# Substitutions in an antibody Fv against a DUF4065 domain-containing protein

Target, a DUF4065 domain-containing protein from Lactobacillaceae: MSMNELSQHILAVGSESKLAVTNLALQKVMYFSIRKYLKEHDPDEFIEEVYDTPFQTWQYGPVVPEIYFKFSVFGSMPIANLGKYKNQYAVFDDEIKKLLQENVFDLVGRSHQQSFWQKNRADGKNIDACYNLSNISDD

Starting Fv, numbered sequentially along each chain: VH: QVQLQQSGPGLVKPSQTLSLTCAISGDSITSGYIWWNWIRQSPSRGLEWLGRIVVSSKVYNDYALSVKSRITINPDTSKNQFSLQLNSVTPEDTAVYYCARSRPKLDDPFDIWGQGTLVTVSS VL: DIQMTQSPSSLSASVGDRVTITCRASQTILFDLAWYQQKPGKAPKLLIYAASTLQSGVPSRFSGSGSGTDFTLTISSLQPEDFATYYCQQALIGITFGQGTKVEIK

A model of the two together, with the target as the first chain:
């Protein structure tokens, strides 16, 4: 289980659903998919193993840096990689499809409404803080 | 205080390789969250971004399409430096070359620049 | 590629004048825009990023505004040290710069 595998799963769901996935959209879909899971479940071994590298508070909301750098070559264009579907992540499929149909900047705005992001980024602050699972689920 | 100091030859013959080095002080090339860039400026093309690297769990690169077939940017982590190599140069590659730092978490502004190196491509 | 077009290409102004420079992107870049100042023989200097955020150490007479495709740099009261060339830059789709606006003494 890993965030990298979750990212590959999201790309595969997007590809099968004929929904474009940009790097920014990928970051937001990972974030809000995990957040929905945490709203519906107490933290368990599954989500703890998936969350092997944290989101950080960046200007455009929560980002996993290594995954962002991996796909930076695409800029704002859809990621061409087809991904790799894994049944273990199927619990996220409905939310992934929903989030990929939303405007990515509405998702950015939604992430900015959370207190953890605001604490580190609002009012000209430039603090890169790592989200833990409770930070993701709060508010 | 972060500073970028450039070095390398200012004259290169056509068809040869342009090579420049950027030394970093006050920051680390292995910080993992910083893009290290090369940019050039000429009267005919203005400012033109060439490419960048980040040294994280591995080296990730991103090269401008216009030079992608000819460019290589490498880190030297032991010297806290990164380099530019541009193969098969022509007089159109004559420009002032800058190295620059950008931070992806701030939407990639170039907040620190090297002093610039004029490179002339001529026989 | 996103083309960044600045207006005007040059202007003449006096110390104390309010100066406005515009930058237009060929497609939306949201607010992913930076402004730079460059003096002859020197590297560009970052003034503003994220369309409106002032870089540390930059005087408050500089301000940026806009989103989407249309962006503005304003110098509220031009000082002698502000005679320079100004560039906009986007990084949403690749990295491209405007052609520059030269601000000259009248």
């Amino acid at each position: 289980m890993s965030m990298n595998e979750l990212s590959q799963h999201i790309l595969a769901v997007g590809s099968e659903s004929k929904l474009a996935v940009t790097n920014l959209a990928l970051q937001k879909v990972m974030y809000f998919s995990i957040r929905k899971y945490l709203k519906e479940h107490d933290p368990d071994e599954f989500i703890e193993e998936v969350y092997d590298t944290p989101f950080q508070t960046w200007q455009y909301g929560p980002v996993v840096p290594e995954i962002y750098f991996k796909f930076s070559v695409f800029g704002s264009m859809p990621i061409a990689n087809l991904g790799k579907y894994k049944n273990q992540y199927a619990v996220f499929d409905d939310e992934i499809k929903k989030l990929l149909q939303e405007n990515v900047f509405d998702l950015v705005g939604r992430s900015h409404q959370q207190s953890f992001w605001q604490k580190n980024r609002a009012d000209g602050k430039n603090i890169d803080a790592c989200y833990n699972l409770s930070n993701i689920s709060d508010d | 205080q972060v500073q970028l100091q450039q070095s390398g030859p200012g004259l290169v013959k056509p068809s040869q390789t342009l090579s420049l080095t950027c030394a970093i002080s006050g920051d680390s090339i292995t910080s993992g969250y910083i893009w290290w860039n090369w940019i050039r400026q000429s009267p005919s093309r203005g400012l033109e971004w060439l490419g960048r690297i980040v040294v994280s769990s591995k080296v990730y690169n991103d090269y401008a399409l216009s030079v992608k077939s000819r460019i290589t940017i490498n880190p030297d982590t032991s010297k806290n430096q990164f380099s530019l190599q541009l193969n098969s140069v022509t007089p159109e590659d004559t420009a002032v070359y800058y190295c620059a730092r950008s931070r992806p978490k701030l939407d990639d502004p170039f907040d620190i620049w090297g002093q610039g190196t004029l490179v002339t491509v001529s026989s | 590629d996103i083309q960044m077009t600045q207006s005007p290409s040059s202007l003449s102004a006096s110390v104390g004048d309010r100066v406005t420079i515009t930058c237009r992107a060929s497609q939306t870049i949201l607010f992913d825009l930076a402004w730079y100042q460059q003096k002859p023989g020197k590297a560009p200097k970052l003034l503003i990023y994220a369309a409106s955020t002032l870089q540390s150490g930059v005087p408050s007479r500089f301000s940026g505004s806009g989103s989407g495709t249309d962006f503005t740099l304003t110098i509220s009261s031009l000082q002698p040290e502000d005679f320079a060339t100004y560039y906009c830059q986007q990084a949403l789709i690749g990295i491209t710069f405007g052609q520059g606006t030269k601000v000259e003494i009248k």

All structures and binding changes here were computed predictions, not measurements.

## VH K105Q and L106I

The thing to know about this CDR-H3 pair is that it greatly strengthened the predicted interaction. VH Q105 gave up lysine's salt bridge to target D128 but still packed against W58, reached I127 and hydrogen bonded backbone to backbone with Q59. VH I106 also met target I127, where leucine had no steady contact. The new packing may have outweighed the lost charge pair. This became the working design.

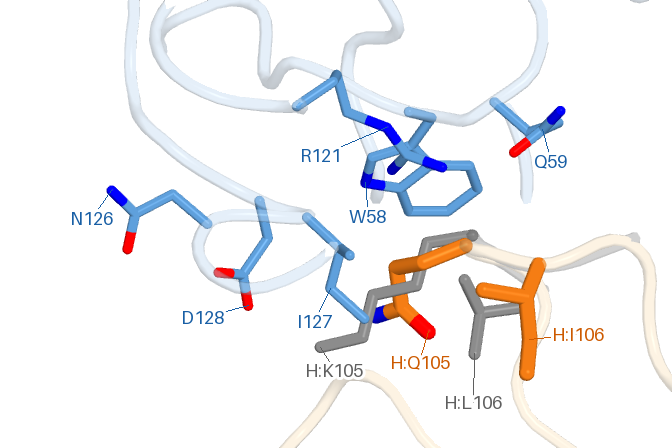
VH K105Q and L106I near target W58, Q59, I127 and D128, with old side chains gray, new ones orange and target residues blue. Throughout, dashed lines are the polar contacts of just the one model drawn; the description keeps to bonds found in a majority of the models.

## VH Y33D, Y60F, Q105E and VL I93F

On the matter of these four, predicted binding suffered badly, and they were dropped. No reliable complex emerged. VH Y60F removed the hydroxyl that had bonded to target E66, while VH Y33D and Q105E put acids beside aromatic target residues. VL I93 had only grazed target S76. No single cause could be isolated.

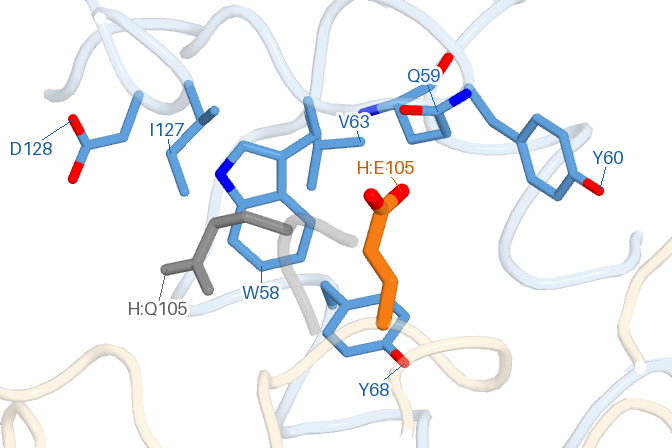
VH Q105E, overlaid on the earlier pose, near target W58, Q59, I127 and D128.

## VH T30S and VL F31D

This variant looked like neither a better nor a worse predicted binder than the working design. VH position 30 had no steady contact either way. In CDR-L1, VL D31 replaced a glancing touch on target Y60 with a hydrogen bond, but VH D62 lost contacts with target S72 and V73. Neither substitution was kept.

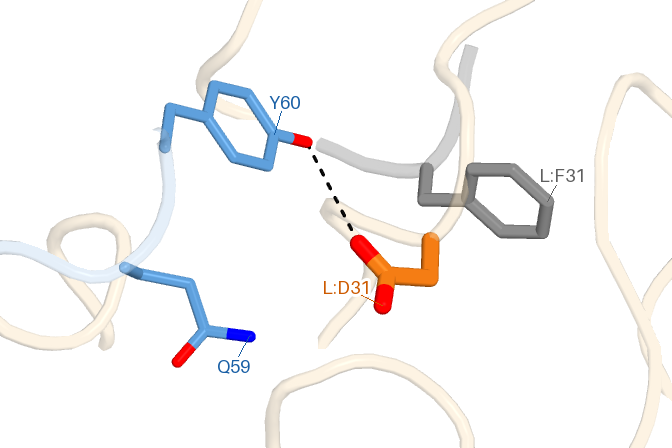
VL F31D beside target Q59 and Y60.

## VH P104D and VL L92F

In this mutant, predicted binding was sharply diminished, with no dependable pose. VH P104 had rested against target W58, Y68 and F69, an aromatic patch that probably suited proline's nonpolar ring better than a carboxylate. VL L92F also added bulk where leucine had met target S76. Both were discarded.

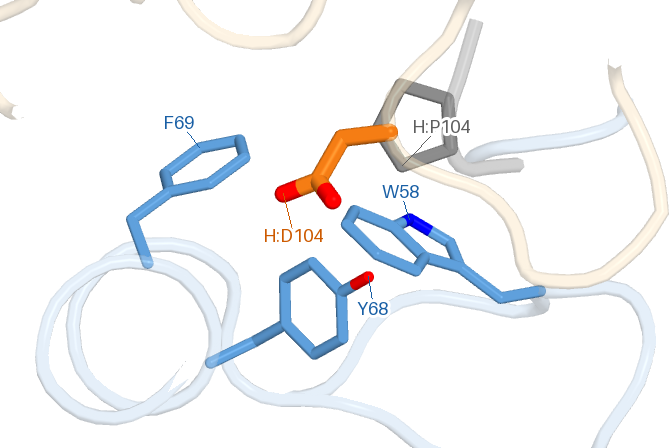
VH P104D, overlaid on the earlier pose, among target W58, Y68 and F69.

## VH S56D and D107Y

Put simply, these made the modelled binder stick far less tightly, and both were rejected. In CDR-H2, VH S56 had hydrogen bonded to target E66, and aspartate put a like charge there, plausibly repelling it. VH Y107 packed against target Q59 and Y60, as aspartate had. VH D62 also lost its bonds to target S72 and V73.

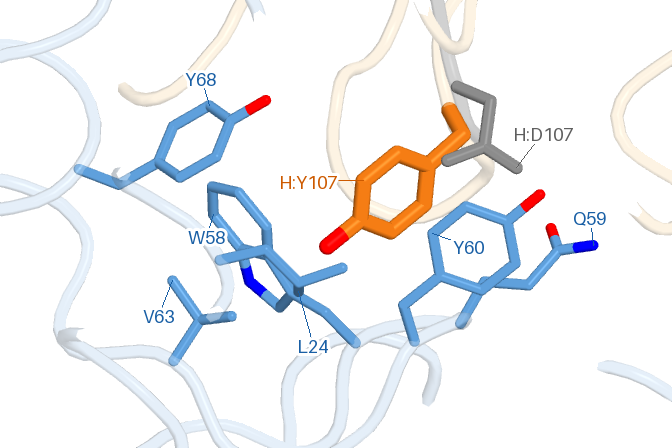
VH D107Y near target W58, Q59 and Y60.

## VH Y33L, W35F, Y60H and P104Q

These four in the binder gave what was likely a much poorer predicted binder, with no trustworthy pose. All four original residues had packed against target F69. Shrinking three aromatics and making the proline polar may have dismantled its nonpolar surroundings. The working design stood.

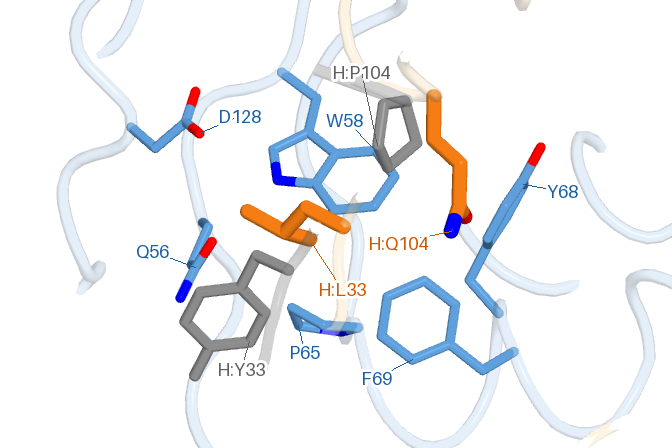
VH P104Q and Y33L near target W58, P65, Y68 and F69.

## VH Q105H and VL D32N

This pair greatly weakened the predicted interaction and was set aside. VH H105 kept its contacts with target W58 and the Q59 backbone and gained a bond to R121, but traded I127 for D128. VL N32 only brushed target Y60, which aspartate had hydrogen bonded. Either loss could have mattered.

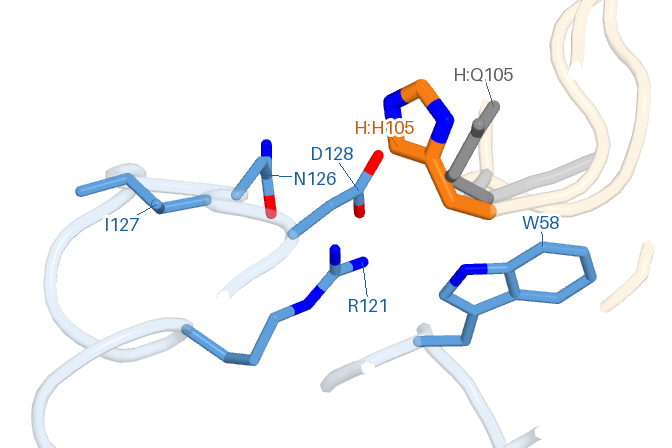
VH Q105H near target W58, R121, I127 and D128.

## VH S56V and D107G

With these two, predicted binding improved. VH V56 exchanged a hydrogen bond to target E66 for packing on F69, while VH G107 withdrew almost entirely from target Q59 and Y60. VH N61 and K68 took over from D62 in bonding to target S72 and V73. Losing a side chain may have let the Fv settle differently, though neither substitution was tested alone. Both entered the working design.

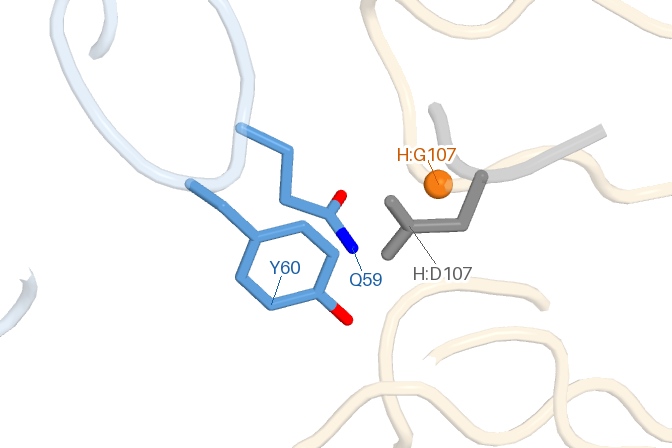
VH D107G beside target Q59 and Y60.

## VH Y33R, V54N and VL F31I, D32E

This variant looked like a far worse predicted binder than the working design and was abandoned. It had no credible pose. The VH substitutions put polar groups where both residues had packed on target F69. The VL pair altered residues lying against target Y60, including D32, which had hydrogen bonded to it. Either patch could have been disrupted.

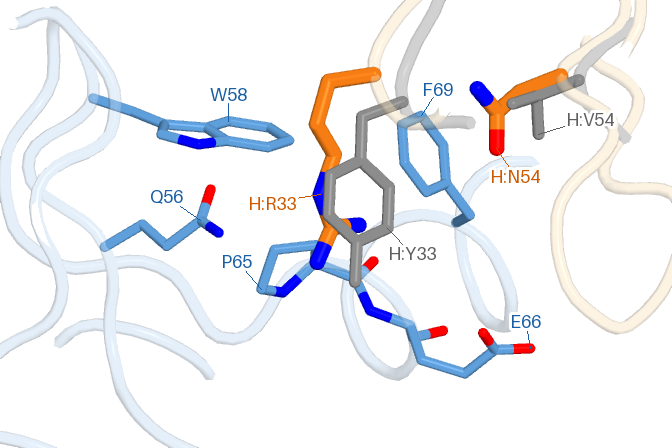
VH Y33R and V54N, overlaid on the earlier pose, near target P65, E66 and F69.

## VH Y33F and Y60S

Here predicted binding was diminished, so neither was retained. VH F33 preserved the packing on target P65 and F69. VH S60 still touched target F69 and bonded to its backbone, but no longer reached E66 or K70, and VH S57 lost its E66 bond too. That suggested serine was too short, without clearing phenylalanine of blame.

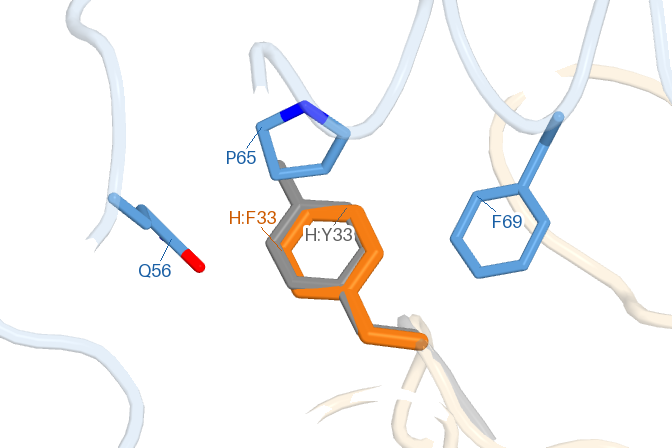
VH Y33F near target Q56, P65 and F69.

## VH S57N, I106Y and VL D32I, A50F

Put simply, this set was predicted to stick less tightly, and it was dropped. VH N57 lost serine's hydrogen bond to target E66, and VL I32 lost aspartate's bonds to target Y60. VH Y106 still met target I127, VL F50 packed on target Q59, and VH D108 gained a bond to target Y60. These gains apparently did not cover the losses.

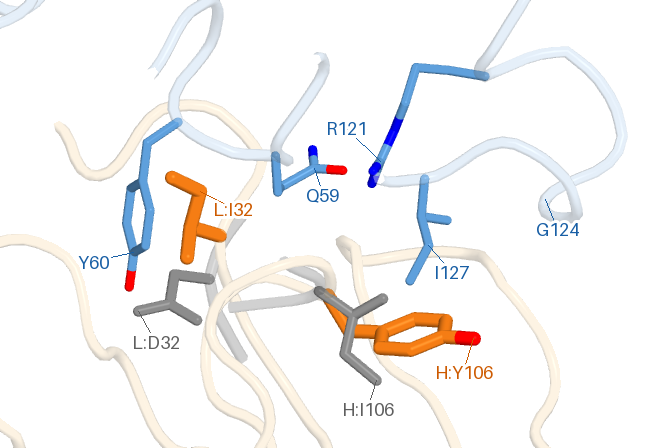
VH I106Y and VL D32I near target Q59, Y60 and I127.

## VH G32K, V56S and VL F31D, D32N

This combination was likely a better predicted binder, and it became the working design. VH S56 swapped target F69 packing for its old E66 bond, while VH K32, like glycine, had no steady contact. VL D31 replaced packing on target Q59, Y60 and H112 with hydrogen bonds to the first two, and VL N32 kept aspartate's bonds to Y60. VH Y33 also gained contacts with target Q56 and W58.

Both VL substitutions had appeared earlier without a gain, so context seemed to matter. Together they moved the negative charge one position along, perhaps suiting this polar loop edge.

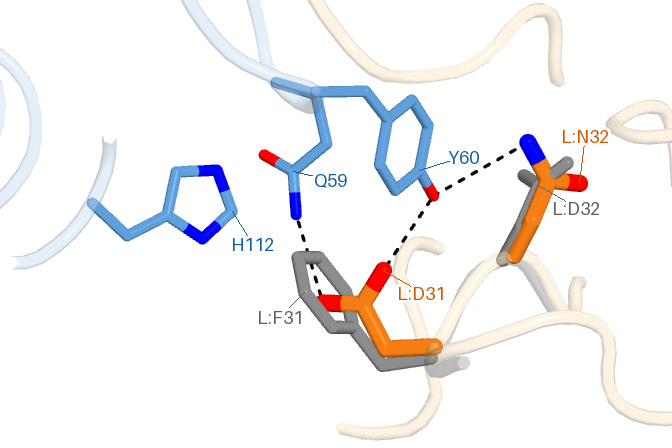
VL F31D and D32N near target Q59, Y60 and H112.

## VH S31A, R103K, G107N and VL N32D

These four weakened the predicted interaction and were not kept. VH position 31 stayed out of steady contact, and VH K103 lost arginine's faint touch on target I127. VH N107 packed against target Q59 and Y60, while VL D32 lost its backbone bond to Y60 and VL D31 lost its Y60 bond too. Crowding or the adjacent acids may have disturbed that network.

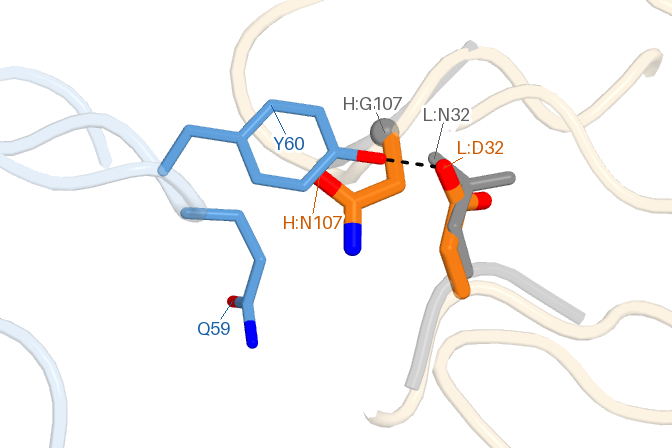
VL N32D and VH G107N beside target Q59 and Y60.

## VH G107E and VL L92A

On the matter of this pair, predicted binding suffered, and the working design stayed. Filling VH position 107 again added packing on target Q59 and Y60, and again VL residues 31 and 32 each lost a bond to Y60. In CDR-L3, VL A92 scarcely reached target Y60 and F105, which leucine had packed against, offering a second plausible cause.

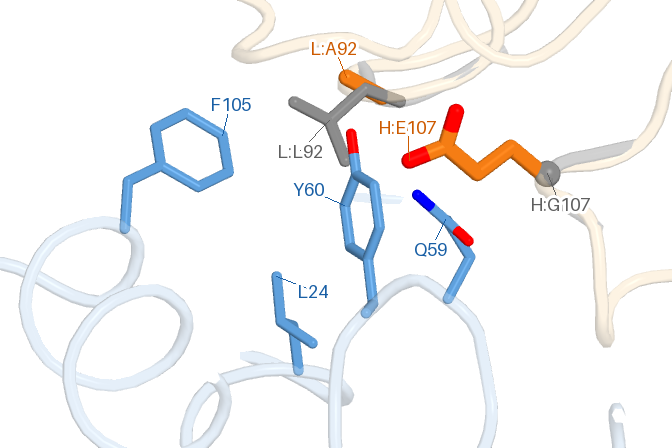
VL L92A and VH G107E near target Q59, Y60 and F105.

## VH I106P and VL G94E

This variant looked like a much worse predicted binder, had no convincing pose and was rejected. VH I106 had packed on target I127, and the VL G94 backbone had bonded to target S76. Introducing proline and replacing glycine both restrict the backbone, so either loop might have been distorted.

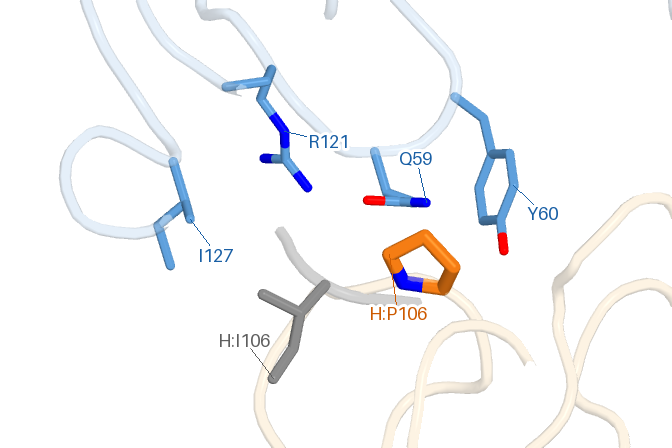
VH I106P, overlaid on the earlier pose, near target Q59, R121 and I127.

## VH Y33D and K58V

In this mutant, predicted binding was preserved, and neither substitution was adopted. VH D33 lost tyrosine's contacts with target Q56 but still packed on W58, P65 and F69. VH V58 lost only a marginal touch on target E66. Tyrosine was therefore apparently replaceable here, and Y33D alone need not have caused the collapse in round 2.

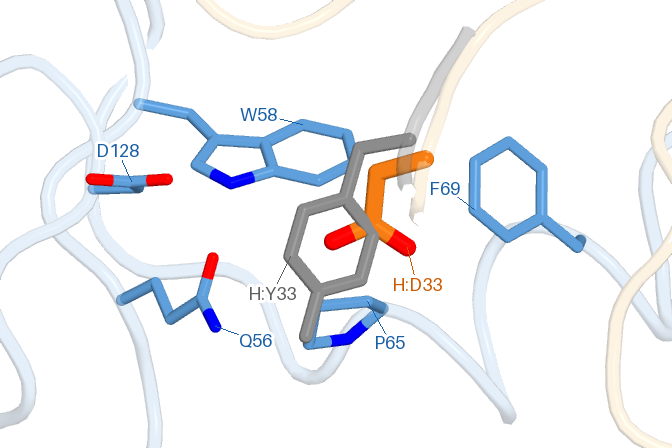
VH Y33D near target Q56, W58, P65 and F69.

## The resulting design

The best design came from round 12 and was predicted to bind far better than the start. It carried VH G32K, K105Q, L106I and D107G, plus VL F31D and D32N.

Final sequence: VH: QVQLQQSGPGLVKPSQTLSLTCAISGDSITSKYIWWNWIRQSPSRGLEWLGRIVVSSKVYNDYALSVKSRITINPDTSKNQFSLQLNSVTPEDTAVYYCARSRPQIGDPFDIWGQGTLVTVSS VL: DIQMTQSPSSLSASVGDRVTITCRASQTILDNLAWYQQKPGKAPKLLIYAASTLQSGVPSRFSGSGSGTDFTLTISSLQPEDFATYYCQQALIGITFGQGTKVEIK

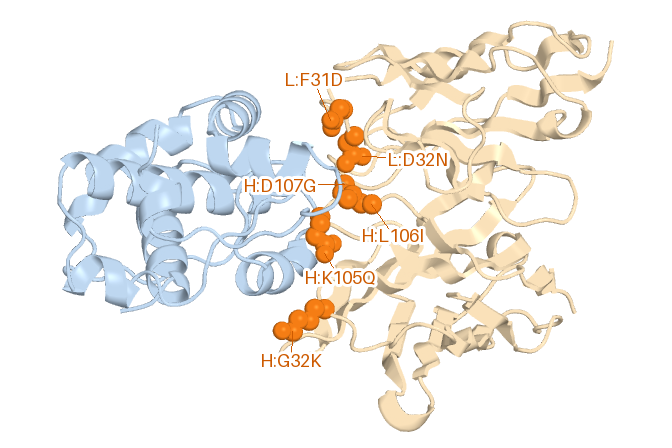
The whole final complex, with the target pale blue, the binder pale orange and side chains that differ from the start as orange spheres.

## What this target wants

Since substitutions always came in groups, these preferences are inferences. The predictions favored nonpolar packing around target F69 and W58, supplied by VH W35, V54, Y60 and P104, although VH position 33 tolerated aspartate. Target E66 suited the hydroxyls of VH S56, S57 and Y60, with valine also workable at 56. In CDR-H3, the models favored neutral Q105, nonpolar I106 against target I127, and glycine at 107. Around target Q59, Y60 and F105, they favored hydrogen bonding from VL D31 and N32 alongside packing from VL L30 and L92.

The predictions argued against an acid facing target E66, polar replacements for VH P104, shrinking VH Y60 or VL L92, refilling VH position 107, and restricting the backbone at VH I106 or VL G94.